Client: The target is a TfoX N-terminal domain-containing protein from Actinomycetes: MLQSPGLKTSGAFYAFATGNDLVVKLPAARVVQLIEAGTGRPCAPRPGRPMRQWVRLTPADAELCLAYLAEAREFVTGLATR

The starting antibody Fv, numbered sequentially along each chain, is: VH: QVQLQQSDAELVKPGASVKISCKASGYIYPVDYTHWAKQKPEQGLEWIGYIVDKKRGKKYNEKFKGKATLTADKSSSTAYMQLNSLTSEDSAVYFCKREDSSHWGQGTTLTVSS VL: DIQMTQSPASLSVSVGETVTITCRASENIDESLAWYQQKQGKSPQLLVYAASYLADGVPSRFSGSGSGTQYSLKINSLQSEDFGSYYCQHNYGFQRTFGGGTRLEIK

In silico complex, binder last:
Amino acid sequence: MLQSPGLKTSGAFYAFATGNDLVVKLPAARVVQLIEAGTGRPCAPRPGRPMRQWVRLTPADAELCLAYLAEAREFVTGLATR
Amino acid sequence: QVQLQQSDAELVKPGASVKISCKASGYIYPVDYTHWAKQKPEQGLEWIGYIVDKKRGKKYNEKFKGKATLTADKSSSTAYMQLNSLTSEDSAVYFCKREDSSHWGQGTTLTVSS
Amino acid sequence: DIQMTQSPASLSVSVGETVTITCRASENIDESLAWYQQKQGKSPQLLVYAASYLADGVPSRFSGSGSGTQYSLKINSLQSEDFGSYYCQHNYGFQRTFGGGTRLEIK
């Protein structure tokens, strides 16, 4: 309920579903880009304290949803191989 | 960081069509939105629409349906906007903006002369 | 479509003054609002995103605020380089709508 099933790669979470939104882990610069463009919104458990590498998205269709999921999985996989 | 380069200014006759390009360079994400905006001289900015790529999606401001056609070439990281049936009302500067760029493109001035 | 009403349309002010520009959305945009500065002949430059986050490199004399349908941009201690045009833009959902703009001129 409060703990939605998450998607993992290399033992690390990279995505969650919440309501009609997709929450994904991306590089901090990418998170800022998406929020600046309005495609994403801050993922902020407390107002004014957004998470730096997580962004809330509402993709327009399933293909875009899968594309952002792939981007997040690639990012987190890269962290694991460091 | 991604830089955007738009095609050169255009001078065209009424009734013609023009195609404006927006090329991205630098680090480029495989999926990204490209938005377009119009600004007539001494006037405000109007959003035209966006395109992701040929297969995944595009949306238009209702005002620009039929006037503008958005396309993209994934292999060259270039988005295009074609403007049809040009009139003097289409004379403006047109800007592009990608999600992975912190800046809008430099703008493309279109002049439709009678 | 969501309409954006920006006011005032123009201001004539002196260096050192404090300026407030407002935007009202026709419906809740959930803080999905950006503020842009545009110098004549240049492309828009982002000042504020998500209603209140300052873009990188923007001086701290700029601040954004608001929620729901009411939003403001405040410029404290106006500097000579701050003259130009200002636009709000909602980016809620997949459409974007700019406010009508505010021309900020030196008195």

Consultant: Every structure and binding outcome here comes from prediction, and none has been measured.

Client: What does light Y49→N do?

Consultant: Computed binding goes down sharply. This framework tyrosine rests against target I35 and E36, on a helix, and with asparagine the antibody has no reliable predicted placement. A small polar side chain probably cannot cover the same surface.

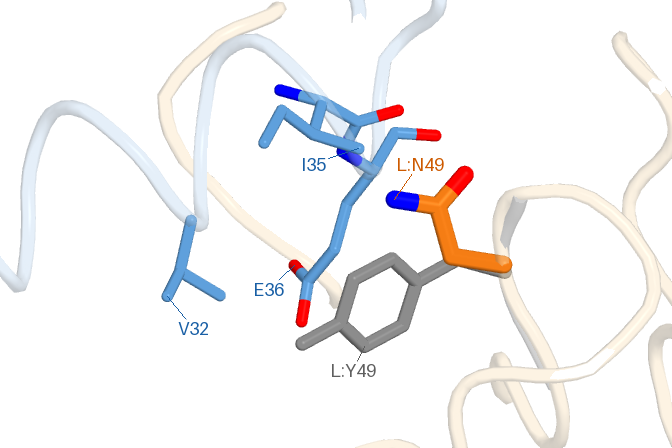
Light Y49→N, overlaid on the parent's pose near target V32, I35 and E36, with the old side chain gray, the new one orange and target residues blue. Only one of the repeated predictions is pictured each time, with dashes for its possible hydrogen bonds; the description keeps to bonds found in a majority of the models.

Client: And light Y53→K, in CDR-L2?

Consultant: That variant is predicted to bind more weakly. The tyrosine lies against target P42 and P50, a common pairing of aromatic and proline rings, while lysine finds no lasting partner. Some heavy-chain contacts appear, but light A50 leaves target P42 and light R96 loses its hydrogen bond to the target.

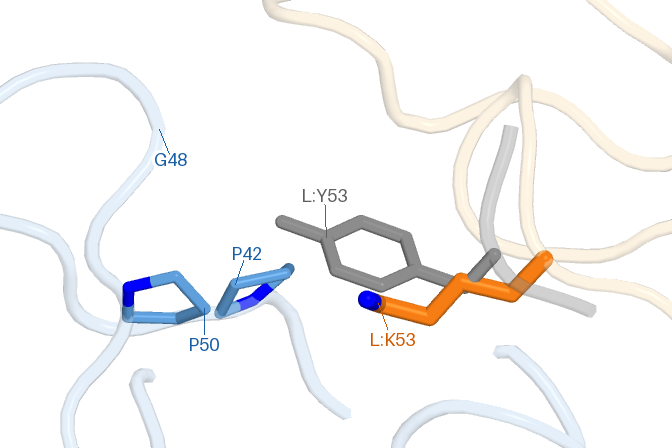
Light Y53→K with target P42, G48 and P50.

Client: What about light R96→T?

Consultant: It brings a large drop in computed binding. This CDR-L3 arginine hydrogen-bonds to the backbone of target A37. Threonine is probably too short to reach, though the modelled complex is too uncertain to show its contacts.

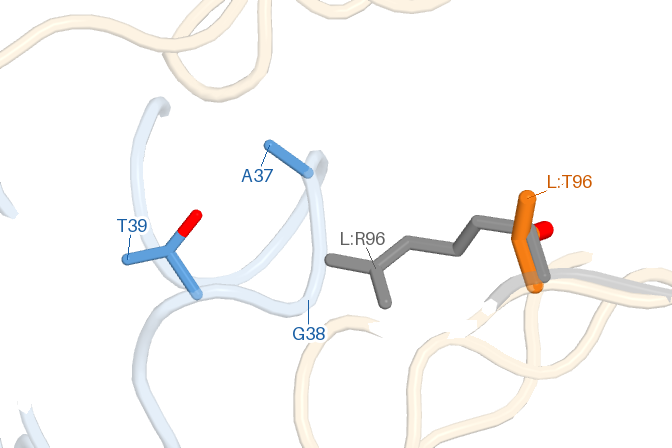
Light R96→T, overlaid on the parent's pose near target A37, G38 and T39.

Client: How does heavy R56→G + light G93→N fare?

Consultant: Predicted binding is far weaker, with no convincing pose. In the parent sequence, heavy R56 in CDR-H2 leans on target E63 and L64, and light G93 in CDR-L3 grazes target G38. One mutation removes a side chain and the other adds one, and this variant cannot separate their effects.

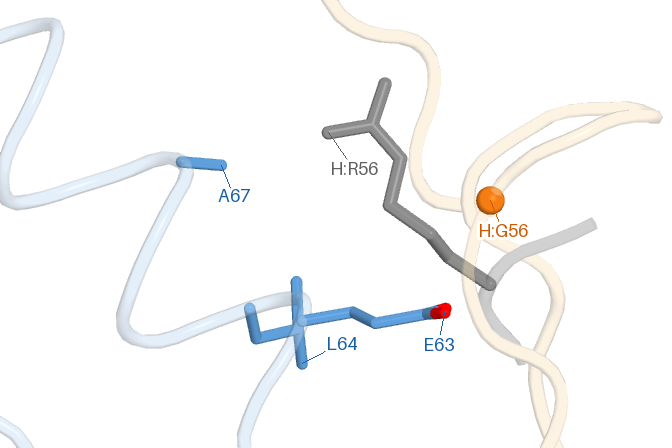
Heavy R56→G with target E63, L64 and A67.

Client: And light Y49→F + light N91→H?

Consultant: Computed binding falls steeply, and the pose becomes unreliable. Phenylalanine keeps the ring that meets target I35 and E36 but lacks the hydroxyl. Histidine adds bulk where light N91, in CDR-L3, sits against target G38. Either could be responsible.

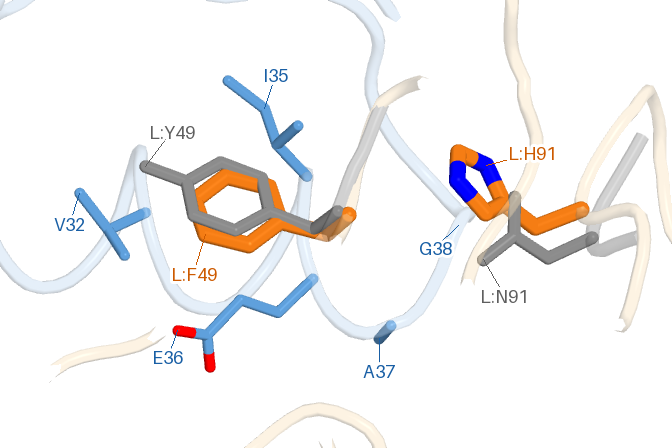
Light Y49→F + light N91→H with target V32, I35, E36, A37 and G38.

Client: What happens with heavy V31→K, in CDR-H1?

Consultant: Computed binding goes down. The valine nestles against target A67 while its backbone hydrogen-bonds to target R30. Lysine keeps neither contact, the antibody shifts, and contacts with target E63, L64 and P50 are lost. A long, positive side chain may fit poorly so near a target arginine.

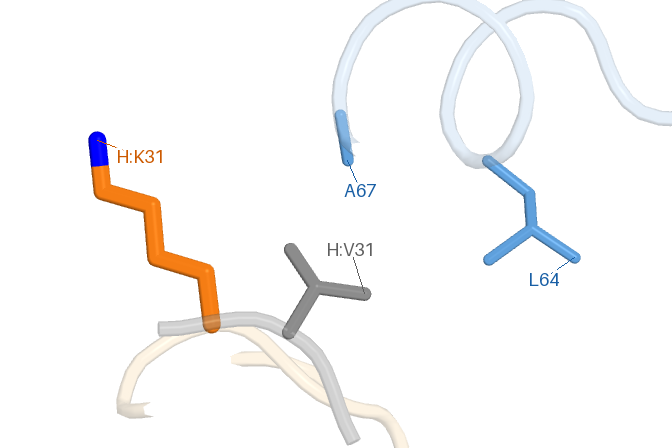
Heavy V31→K with target L64 and A67.

Client: And light G93→T?

Consultant: It is predicted to bind much more weakly, and no dependable pose emerges. The glycine's faint contact with target G38 hardly explains that. The loop may need glycine's small size or backbone freedom, which would also fit the variant containing light G93→N.

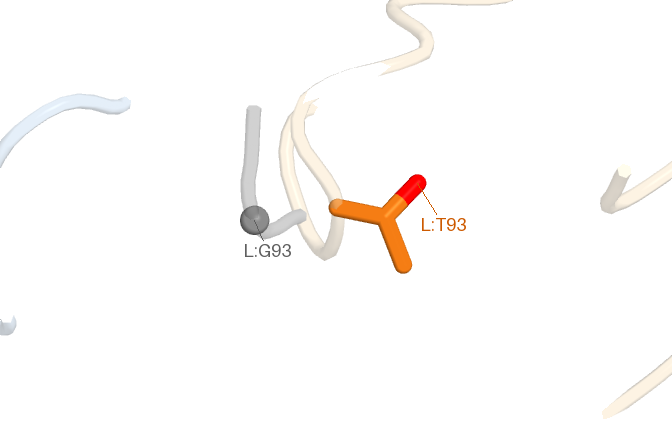
Light G93→T, overlaid on the parent's pose, with no target residue close enough to draw.

Client: What comes of heavy D100→S + light N91→T?

Consultant: This pair is predicted to bind more tightly and becomes the parent sequence. The contacts don't show why: heavy position 100, in CDR-H3, trades a backbone hydrogen bond to target Q33 for a glancing touch, and light T91 meets target G38 as asparagine does. Removing a negative charge near the helix bearing target E36 might help, but neither mutation can take the credit alone.

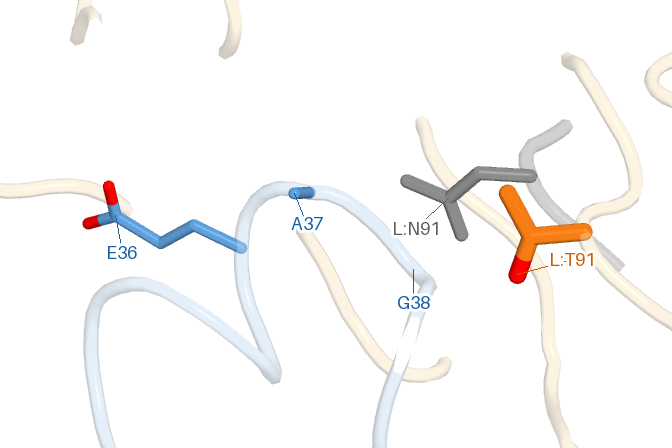
Light N91→T with target E36, A37 and G38.

Client: From that parent sequence, what does heavy K59→R + light Y53→E do?

Consultant: Computed binding is about level, so neither is kept. Heavy R59, in CDR-H2, just reaches target A60, whereas lysine has no steady partner. Light E53 gives up both target prolines and light A50 leaves target P42, while heavy S102 gains a hydrogen bond to target E36. Losing the ring at light 53 is apparently tolerable in this combination.

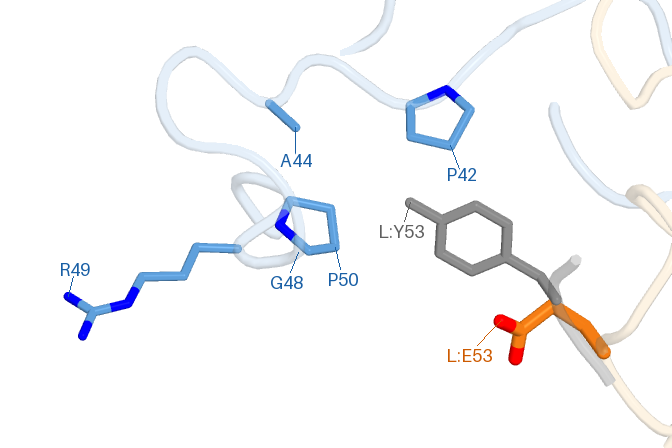
Light Y53→E with target P42, A44, G48, R49 and P50.

Client: How about heavy E99→W + light R96→S?

Consultant: Computed binding goes far down, leaving no trustworthy pose. In the parent sequence, heavy E99 in CDR-H3 forms a salt bridge with target R30, hydrogen-bonds to target T39 and touches target L34 and A37. Bulky, uncharged tryptophan cannot reproduce that network. Light R96 by now only skims target A37 to T39, but its earlier replacement is also costly, so both mutations may contribute.

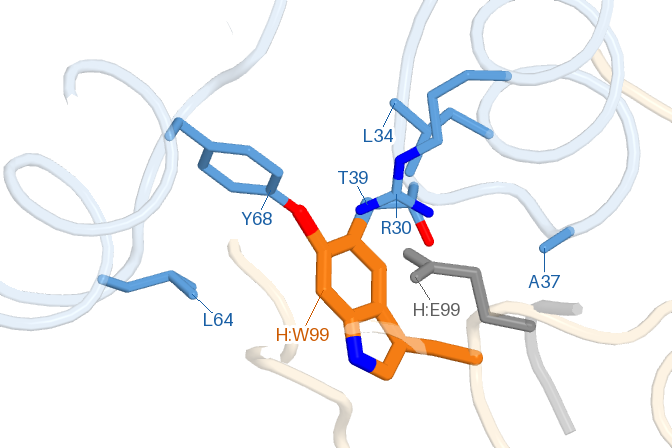
Heavy E99→W with target R30, L34, A37, T39, L64 and Y68.

Client: And light Y49→L + light Y53→H?

Consultant: The prediction is much weaker binding, without a settled pose. Both tyrosines go, one from target I35 and E36 and the other from target P42 and P50. The earlier variants make light 49 the likelier cause, as leucine lacks both ring and hydroxyl.

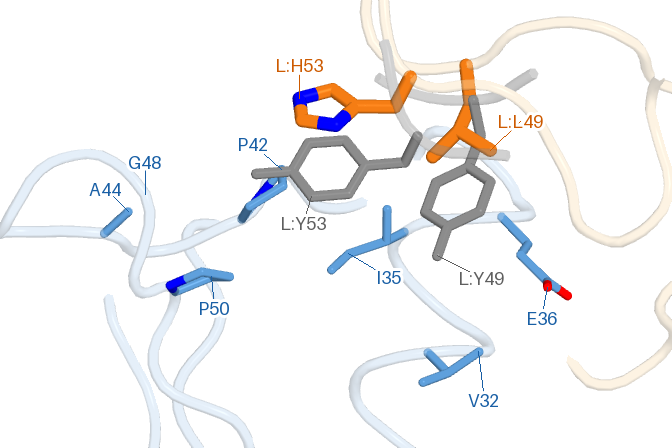
Light Y49→L + light Y53→H with target residues including I35, E36, P42 and P50.

Client: What does heavy Y29→R + light Y49→V give?

Consultant: A large loss of computed binding. Heavy Y29, in CDR-H1, lies along target R30 and Q33. Arginine there gains a salt bridge to target E71 but puts its positive charge beside target R30. Light V49 still touches target I35 and E36, and light R96 gains a hydrogen bond to the backbone of target G38. Charge repulsion, valine's smaller surface or both may outweigh the gains.

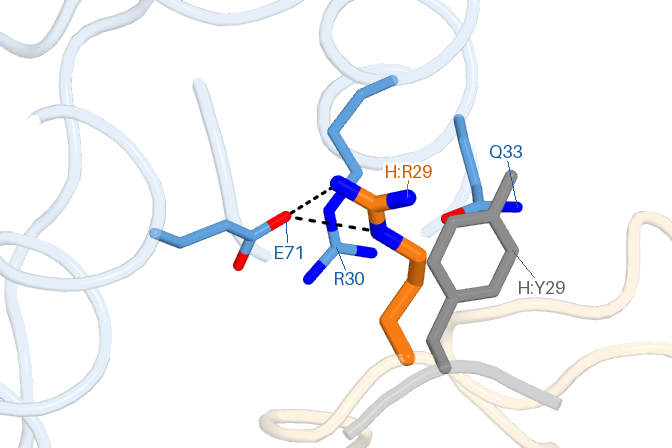
Heavy Y29→R with target R30, Q33 and E71.

Client: And heavy S100→Y + light A55→Y?

Consultant: Predicted binding hardly moves, and the parent sequence stays. Heavy Y100 only brushes target Q33, as serine does. Light Y55, in CDR-L2, presses on target E36 more fully than alanine, but light L46 loses that contact. Gains at target E36, G38 and A60 seem to balance losses at the target prolines.

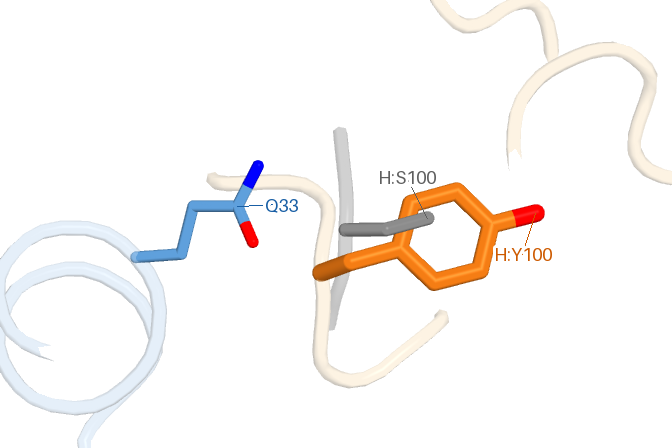
Heavy S100→Y with target Q33.

Client: What about heavy R56→T?

Consultant: Computed binding is essentially unchanged, and the mutation is not carried forward. Threonine lets go of target E63 and L64, and heavy E99 loses its salt bridge and some packing. The contacts don't explain why this costs so little.

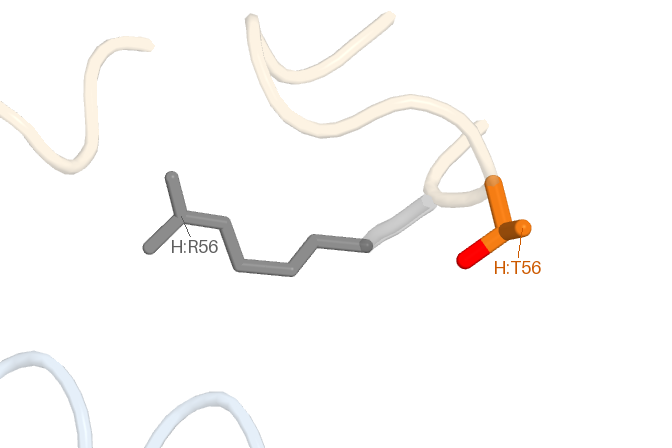
Heavy R56→T, with the parent overlaid on the new pose and no target residue close enough to draw.

Client: And heavy R56→G by itself?

Consultant: Again computed binding holds steady, and the parent sequence stands. Glycine loses the contacts with target E63 and L64, so these look dispensable. That points to light G93→N as the trouble in the earlier pair, although the parent sequence differs.

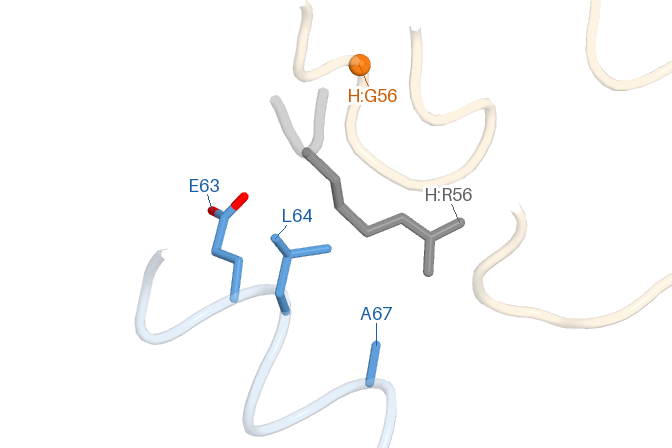
Heavy R56→G with target E63, L64 and A67.

Client: What does heavy Y33→E do, in CDR-H1?

Consultant: Computed binding goes up, and the mutation is kept. Like tyrosine, glutamate only grazes target T39, L64 and Y68, so the benefit may be indirect. Heavy S102 gains a hydrogen bond to target E36, light F94 meets target A60, heavy R56 moves from target L64 to A67, and light Y53 leaves target P50. Perhaps the slimmer side chain lets the loops settle differently.

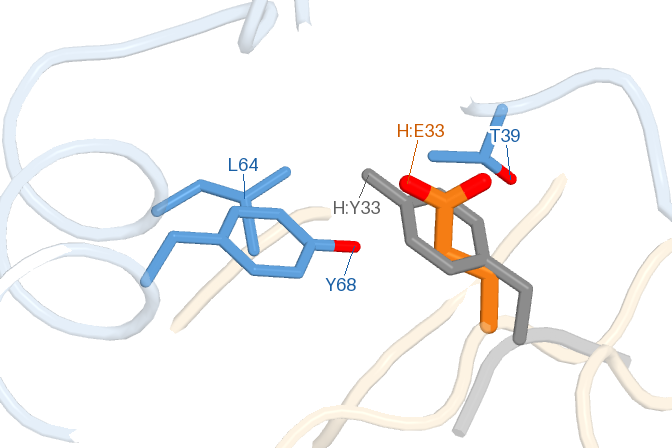
Heavy Y33→E with target T39, L64 and Y68.

Client: Which design is best overall?

Consultant: The one carrying heavy Y33→E + heavy D100→S + light N91→T. It is predicted to bind far more tightly than the start, with moderate confidence in its modelled interface: VH: QVQLQQSDAELVKPGASVKISCKASGYIYPVDETHWAKQKPEQGLEWIGYIVDKKRGKKYNEKFKGKATLTADKSSSTAYMQLNSLTSEDSAVYFCKRESSSHWGQGTTLTVSS VL: DIQMTQSPASLSVSVGETVTITCRASENIDESLAWYQQKQGKSPQLLVYAASYLADGVPSRFSGSGSGTQYSLKINSLQSEDFGSYYCQHTYGFQRTFGGGTRLEIK

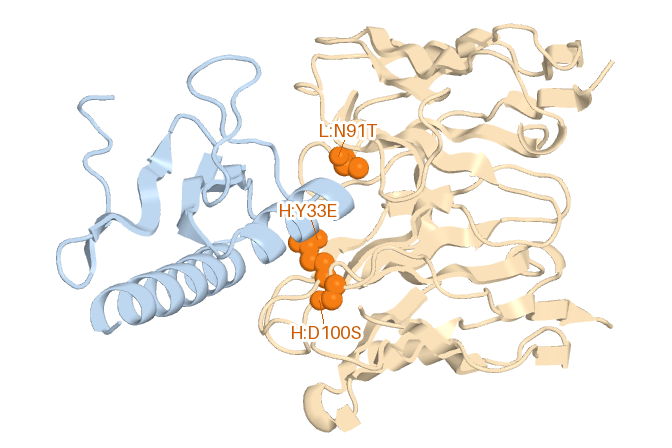
The final complex, with the target pale blue, the binder pale orange and side chains that differ from the start as orange spheres.

Client: So what does this target want from a binder?

Consultant: The predictions favor a close fit along target R30 to T39. That means tyrosine at light 49 against target I35 and E36, compact valine at heavy 31 against target A67 and Y68, and arginine at light 96 and glycine at light 93 left intact. On the less certain evidence of paired mutations, they favor glutamate at heavy 99, which ends up hydrogen-bonded to target T39 and Y68, tyrosine at heavy 29 beside target R30, and threonine at light 91 with an uncharged residue at heavy 100. At heavy 33 they prefer glutamate to tyrosine.

Light D30 forms salt bridges with target R41 and R56 in the final model, though no variant tests it. Heavy 56 tolerates smaller residues, and light 53 gives mixed results. The predictions argue against shrinking light 49 or 96, adding a side chain at light 93, placing lysine at light 53, and bringing positive charge near target R30.